Client: What is the target?

Consultant: A plasmid stabilization protein from the Parcubacteria group, possibly just one domain of it. The site is mostly a helical surface, with some strand and loop residues alongside.

Client: The target sequence is: MSLDANWELSVDPKVYKELSKIPKDYADKIIGVIESLAFDPYAGDIEKIKDEQCVWRRRVGRYRIFYELYPDSKLVSVFHIEIRGSKTY

The starting binder is a nanobody: EVQLVESGGGVVQPGGSLRLSCVASRIDSRIYVAAWYRQTPGNQRDWLATIYNIGPTSYADSVKGRFTVSRDNAKNTVYLQMNSLRPEDTALYYCYDVLDDYWGQGTLVTVSS

In silico complex, binder last:
């Protein structure tokens, strides 16, 4: 998908459905952050989730992007978007 | 320090075509999600289209079928192809970098007989 990227980016179809429920301005910004993960998945306001293997969270304003990192295969797998006050992952 | 530079505007007859370009001026800049807007005097900017790397391009109903956005990531450039132009398309056209929140200075398109 991404040109010149160090990481393969995979986005769960559920994420596109979640994005469709978010106002377009915010959704477009979140998509930009998702795309940037292919170049550096460790950038930004991130946290590794203690009770999960390979799961990371990146904060973007009131939204959180959840993804799995697989360093050996250079894969980033985005699987969930959350807004403050919604279900915790 | 990052600048977006639009070009390709001009005067064209109704029914004509123009291609606008938008390039980021910094070597290390990447445009992830980009949008095109236009503005007439005394009005807010109107959204036209948004282009992504990981999904299909989105268009406003007013331009769907007439305008096409494309990109060349090797040149860090986004394009707006405008066909079947009408007098109401006369406006200042802006490129917008959604992730980094940068606007270009705009390029003027005039559609006139």
């Amino acid at each position: 998908m991404s040109l010149d990227a160090n990481w393969e980016l995979s986005v769960d179809p559920k994420v596109y459905k979640e994005l469709s429920k978010i106002p377009k301005d915010y959704a477009d910004k979140i998509i930009g952050v998702i795309e940037s993960l292919a170049f550096d998945p460790y950038a930004g306001d991130i946290e590794k989730i203690k009770d999960e293997q390979c799961v990371w969270r990146r904060r973007v304003g009131r939204y959180r992007i959840f993804y799995e990192l697989y360093p050996d295969s250079k894969l980033v797998s985005v699987f969930h978007i959350e807004i403050r006050g919604s279900k915790t992952y | 320090e990052v600048q977006l530079v639009e070009s390709g505007g001009g005067v064209v007859q109704p029914g004509g075509s123009l291609r606008l370009s938008c390039v980021a001026s910094r070597i290390d800049s990447r445009i992830y999600v980009a949008a095109w807007y236009r503005q007439t005097p005394g009005n807010q900017r109107d959204w036209l289209a948004t282009i992504y790397n990981i999904g299909p391009t989105s268009y406003a109903d007013s331009v769907k079928g007439r305008f096409t956005v494309s990109r060349d990531n090797a040149k860090n450039t986004v394009y707006l192809q405008m066909n079947s132009l009408r007098p109401e398309d006369t406006a200042l056209y802006y490129c917008y970098d959604v992730l980094d929140d940068y606007w270009g200075q705009g390029t003027l398109v005039t559609v006139s007989s």

Consultant: Numbering runs sequentially along each chain, with no antibody scheme. Every structure and binding effect we discuss is computed, not measured.

Client: Binder R30, in CDR1, rests against target F39. R30S: keep or toss, binding-wise?

Consultant: Toss; predicted binding worsens sharply, and no reliable pose emerges. Serine is probably too short to cover the aromatic ring as arginine does.

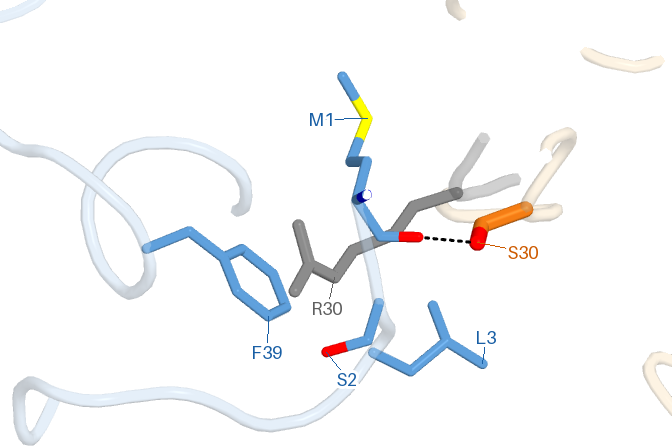
R30S near target M1, S2, L3 and F39, with the old side chain gray, the new one orange and target residues blue. Throughout, dashed lines are the polar contacts of just the one model drawn; the text counts only contacts that most of the models share.

Client: Binder V98, in CDR3, sits against target D28 and K29. Tell me whether V98Y gains or loses affinity.

Consultant: It loses a lot of predicted affinity, and its placement is uncertain. A large ring may not fit where valine does.

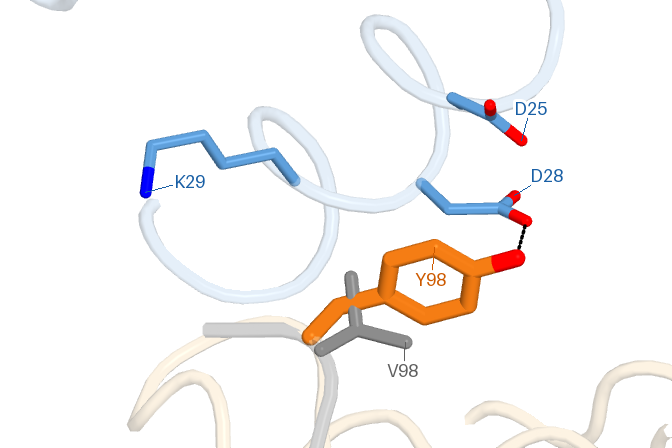
V98Y with target D25, D28 and K29.

Client: I'm thinking about T50N in CDR2, where the threonine hydrogen-bonds to target K24. Worth it?

Consultant: Probably not; binding is predicted to fall steeply, with no trustworthy pose. Asparagine can also accept a hydrogen bond, but perhaps not at the right distance or angle.

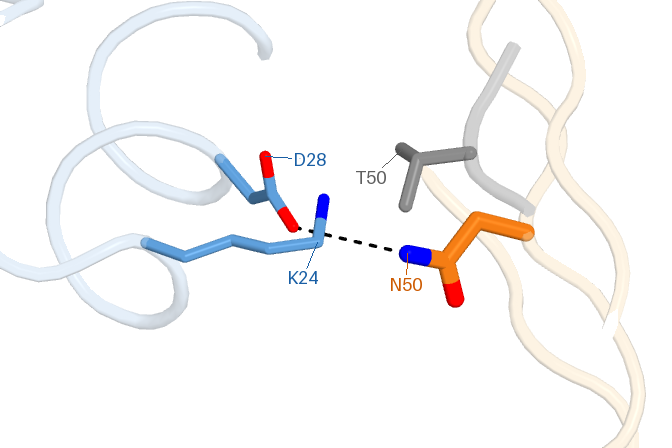
T50N with target K24 and D28.

Client: Binder N53, in CDR2, touches target E35 and hydrogen-bonds to it through backbone and side chain. N53E: keep or toss?

Consultant: Toss; modelled binding is far worse, and the arrangement is unresolved. Glutamate would remove a side-chain donor and put negative charge beside E35, which likely repels it.

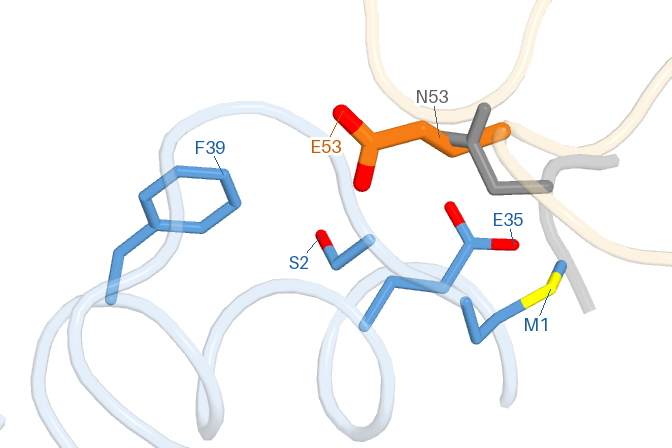
N53E laid onto the earlier pose, with target M1, S2, E35 and F39.

Client: Binder Y32, in CDR1, lies against target E35, S36 and F39. Does Y32W gain or lose affinity?

Consultant: It loses heavily in the prediction, with no dependable pose. The double ring may be too bulky for this spot.

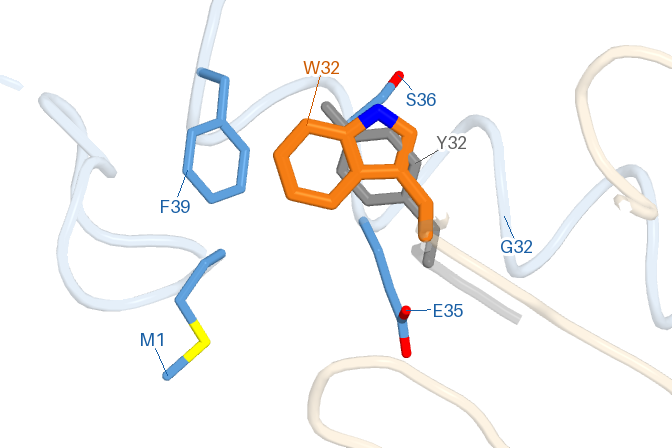
Y32W with target M1, G32, E35, S36 and F39.

Client: What about Y32F, at that same tyrosine? Worth it?

Consultant: Not for binding; little change is expected. Phenylalanine touches the same three target residues, suggesting the hydroxyl adds little. The starting design remains the running best.

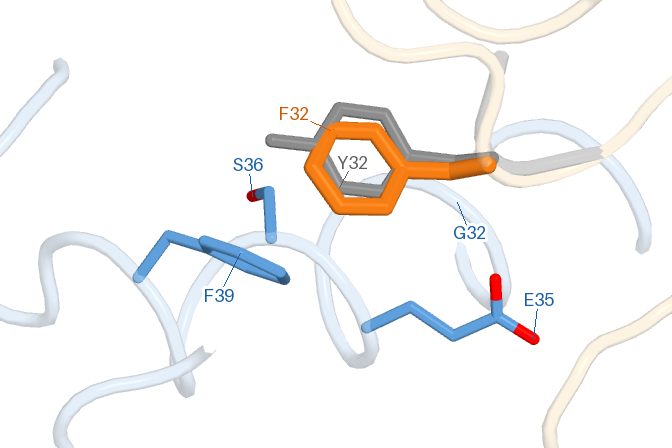
Y32F with target G32, E35, S36 and F39.

Client: Back to binder V98, beside target D28 and K29. V98E: keep or toss?

Consultant: Toss; predicted binding drops a long way, and no convincing complex forms. Glutamate could pair with K29, but its extra length and the nearby negative charge of D28 may outweigh that.

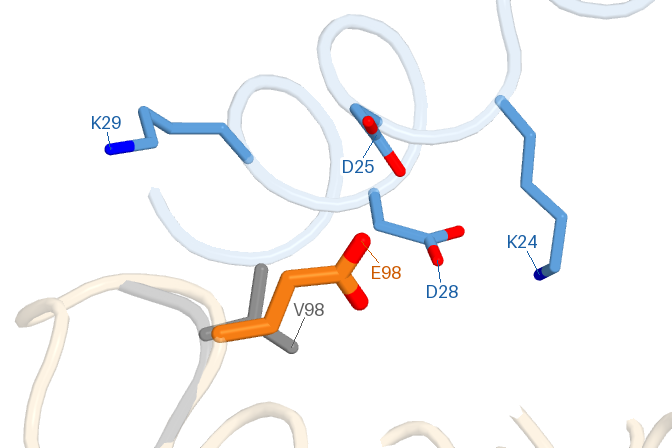
V98E laid onto the earlier pose, with target K24, D25, D28 and K29.

Client: Tell me whether Y32I gains or loses affinity, replacing the ring that meets target E35, S36 and F39.

Consultant: It loses a great deal of computed affinity, and the pose is in doubt. Isoleucine branches right next to the backbone, which may be an awkward shape here.

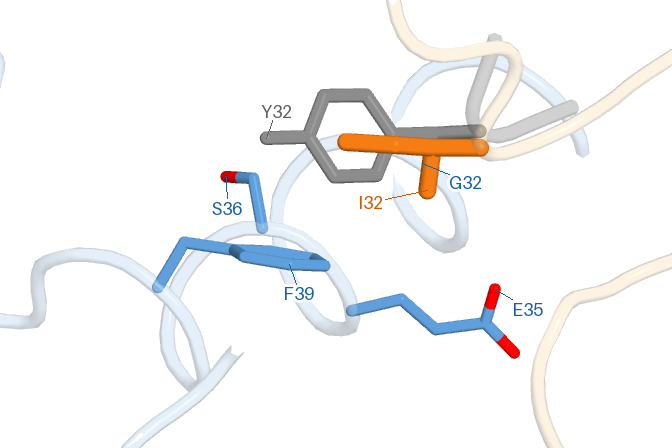
Y32I with target G32, E35, S36 and F39.

Client: I'm considering L99I in CDR3, where the leucine covers target G32 and V33. Worth it?

Consultant: Probably not; a large fall in binding is predicted. The nanobody adopts a different pose, with I99 against target Y16 and K17. Leucine's shape may suit the shallow surface at the glycine, though the contacts don't explain so big a move.

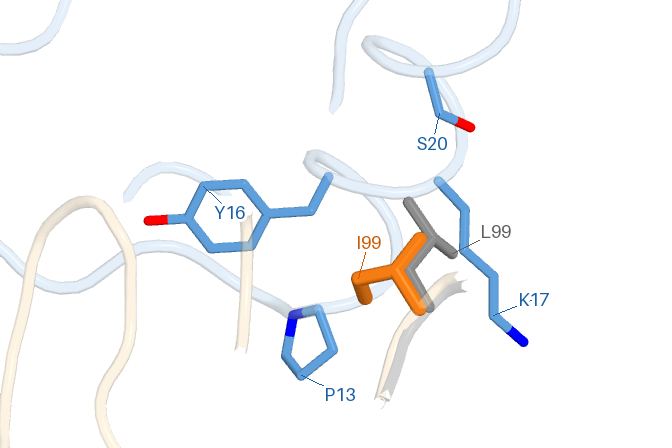
L99I with the old binder laid onto the new pose, near target P13, Y16, K17 and S20.

Client: Binder I54, in CDR2, touches target M1, I31 and E35, and makes backbone hydrogen bonds with Y16 and E35. I54S: keep or toss?

Consultant: Toss; expected binding is much weaker, with no settled pose. Serine gives up hydrophobic packing that may also hold the backbone in place for those bonds.

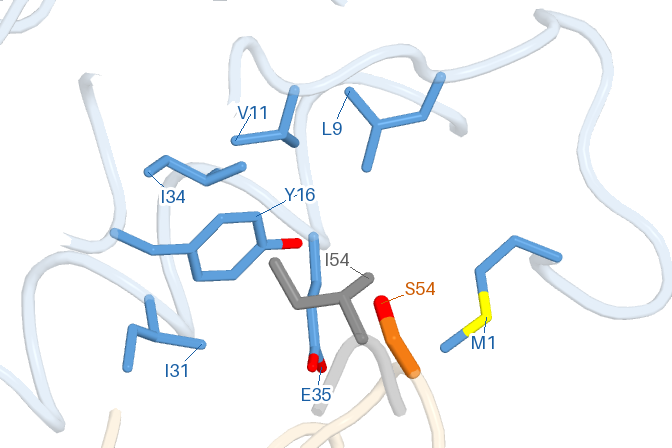
I54S laid onto the earlier pose, with target L9, V11, Y16, I31, I34 and E35.

Client: Binder G55, in CDR2, only grazes target M1. Does G55R gain or lose affinity?

Consultant: It gains predicted affinity and becomes the running best. R55 lies against target I31. The likely benefit is that arginine's long carbon stem covers hydrophobic surface that glycine cannot reach.

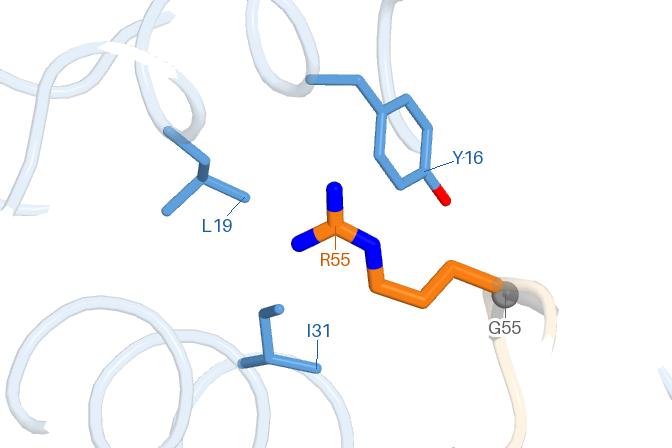
G55R with target Y16, L19 and I31.

Client: With G55R in place, I'm thinking about Y32L, again at the tyrosine touching target E35, S36 and F39. Worth it?

Consultant: Probably, yes. A gain in binding is predicted, making G55R/Y32L the running best. L32 keeps all three neighbors, while binder I54 loses contact with target M1, so the contacts alone don't explain the gain. Leucine may simply fit better: it is smaller than the aromatics and, unlike isoleucine, branches away from the backbone.

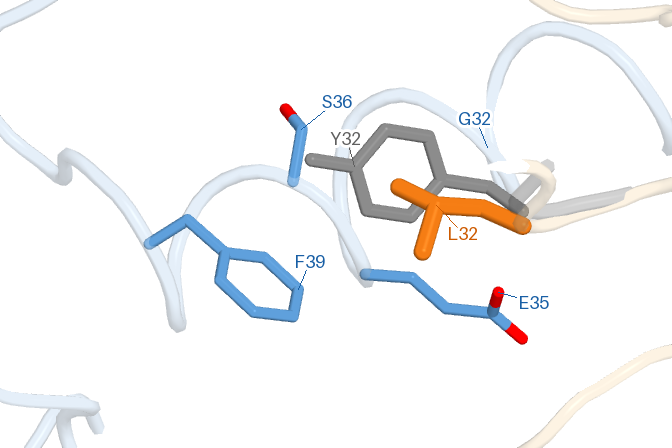
Y32L with target G32, E35, S36 and F39.

Client: On that background, binder T50 still hydrogen-bonds to target K24. T50W: keep or toss?

Consultant: Toss; computed binding worsens greatly, and the binder has no credible placement. Tryptophan removes the hydroxyl and probably crowds the space near target K24 and D28.

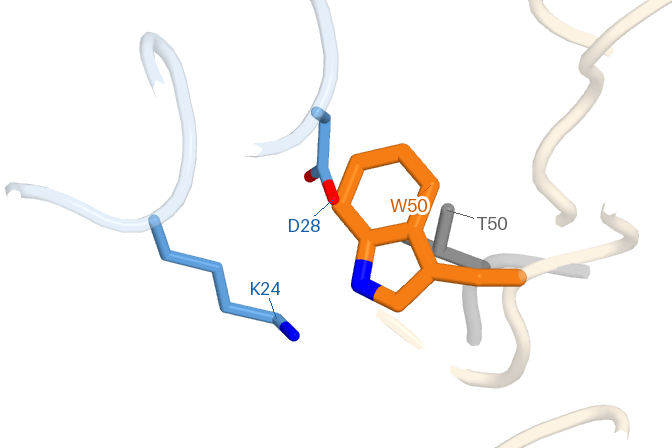
T50W with target K24 and D28.

Client: Binder I54 now nestles against target Y16, I31 and E35, with backbone bonds to Y16 and E35. Tell me whether I54L gains or loses affinity.

Consultant: It loses substantially in the prediction. L54 touches target L9 and E35 and keeps the backbone bond to E35, but leaves Y16 and I31. Binder T50 switches its hydrogen bond from K24 to D28, R55 moves from I31 to Y16, and N53 stops packing against E35. Isoleucine's particular shape seems to keep the whole loop seated.

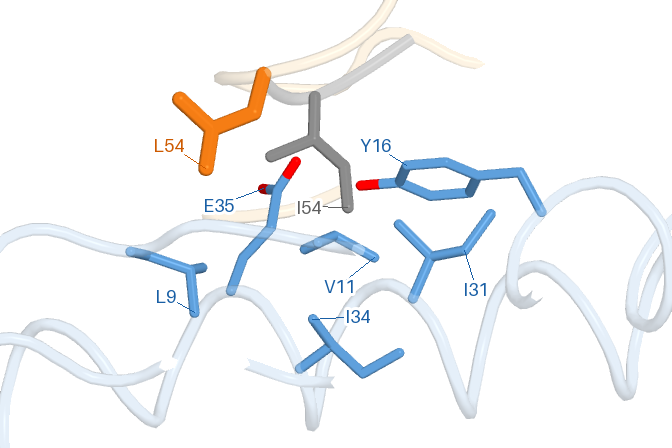
I54L with target L9, V11, Y16, I31, I34 and E35.

Client: How about V33L in CDR1, where the binder's valine meets target I31 and G32? Worth it?

Consultant: Probably not; binding is predicted to fall markedly. L33 keeps both contacts and reaches target D28 and E35 too, but binder T50 loses its bond to K24. The extra bulk may wedge the surfaces apart, so touching more residues need not help.

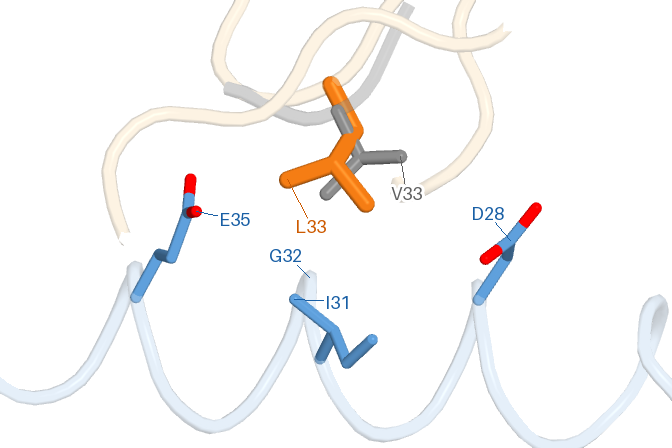
V33L with target D28, I31, G32 and E35.

Client: T50E changes the threonine bonded to target K24. Keep or toss?

Consultant: Toss; modelled binding is much worse. E50 forms a salt bridge with K24, but also presses against negatively charged target D28. Repulsion plausibly cancels the benefit, and as with asparagine and tryptophan, the side chain may be too large.

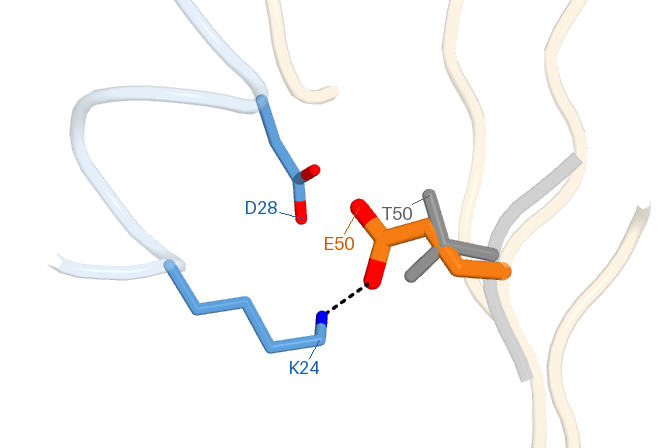
T50E with target K24 and D28.

Client: Binder Y52, in CDR2, hydrogen-bonds to target D28 and lies against D28 and I31. Does Y52T gain or lose affinity?

Consultant: It loses predicted affinity, though less drastically than the other losses. T52 touches only I31. Binder T50 picks up a hydrogen bond and packing with D28, and R55 gains contact with target Y16, which may partly make up for the missing ring.

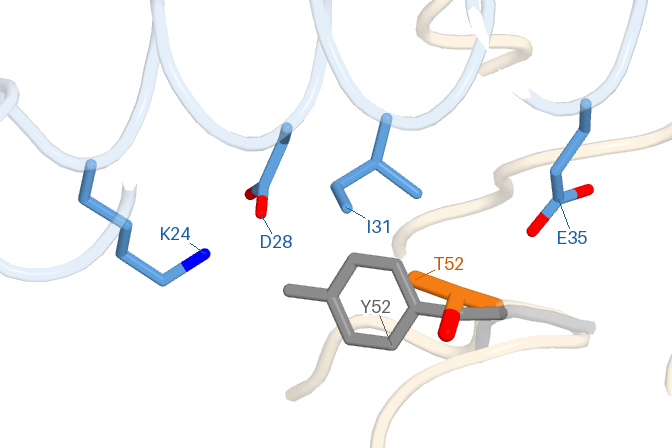
Y52T with target K24, D28, I31 and E35.

Client: Which design is best overall?

Consultant: Y32L/G55R, which has a confidently modelled interface and is predicted to bind far better than the start.

Its sequence is: EVQLVESGGGVVQPGGSLRLSCVASRIDSRILVAAWYRQTPGNQRDWLATIYNIRPTSYADSVKGRFTVSRDNAKNTVYLQMNSLRPEDTALYYCYDVLDDYWGQGTLVTVSS

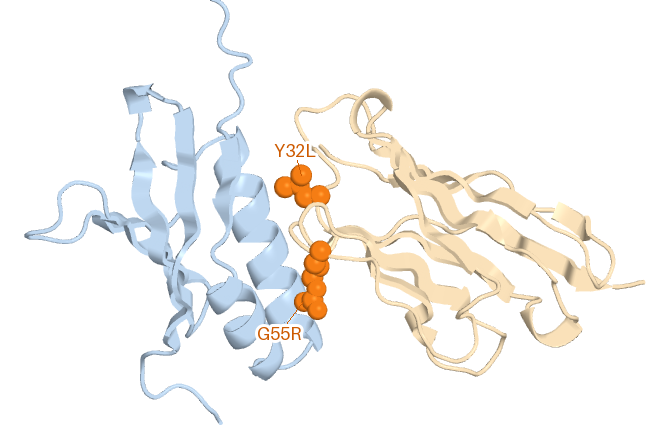
The whole final complex, with the target pale blue, the binder pale orange and the side chains at substituted positions 32 and 55 as orange spheres.

Client: So what does this target want from a binder?

Consultant: The predictions favor closely fitted side chains along the helical stretch from target K24 to F39. In CDR1, they favor long R30 against F39, leucine at 32 against E35, S36 and F39, and small V33 over I31 and G32. In CDR3, compact V98 suits D28 and K29, and L99 covers K29, G32 and V33.

In CDR2, they favor small, neutral hydrogen-bonding partners at 50 and 53: threonine for target K24 and asparagine for E35. Y52 reaches D28, I54 fits among Y16, I31 and E35, and R55 adds cover over I31. Framework W47 also touches K24, but is not varied here.

They argue against acidic side chains near target D28 or E35, extra bulk at binder positions 32, 33, 50 and 98, and shortening 30, 52 or 54. Leucine and isoleucine should not be treated as interchangeable: predicted binding favors leucine at 32 and 99, and isoleucine at 54.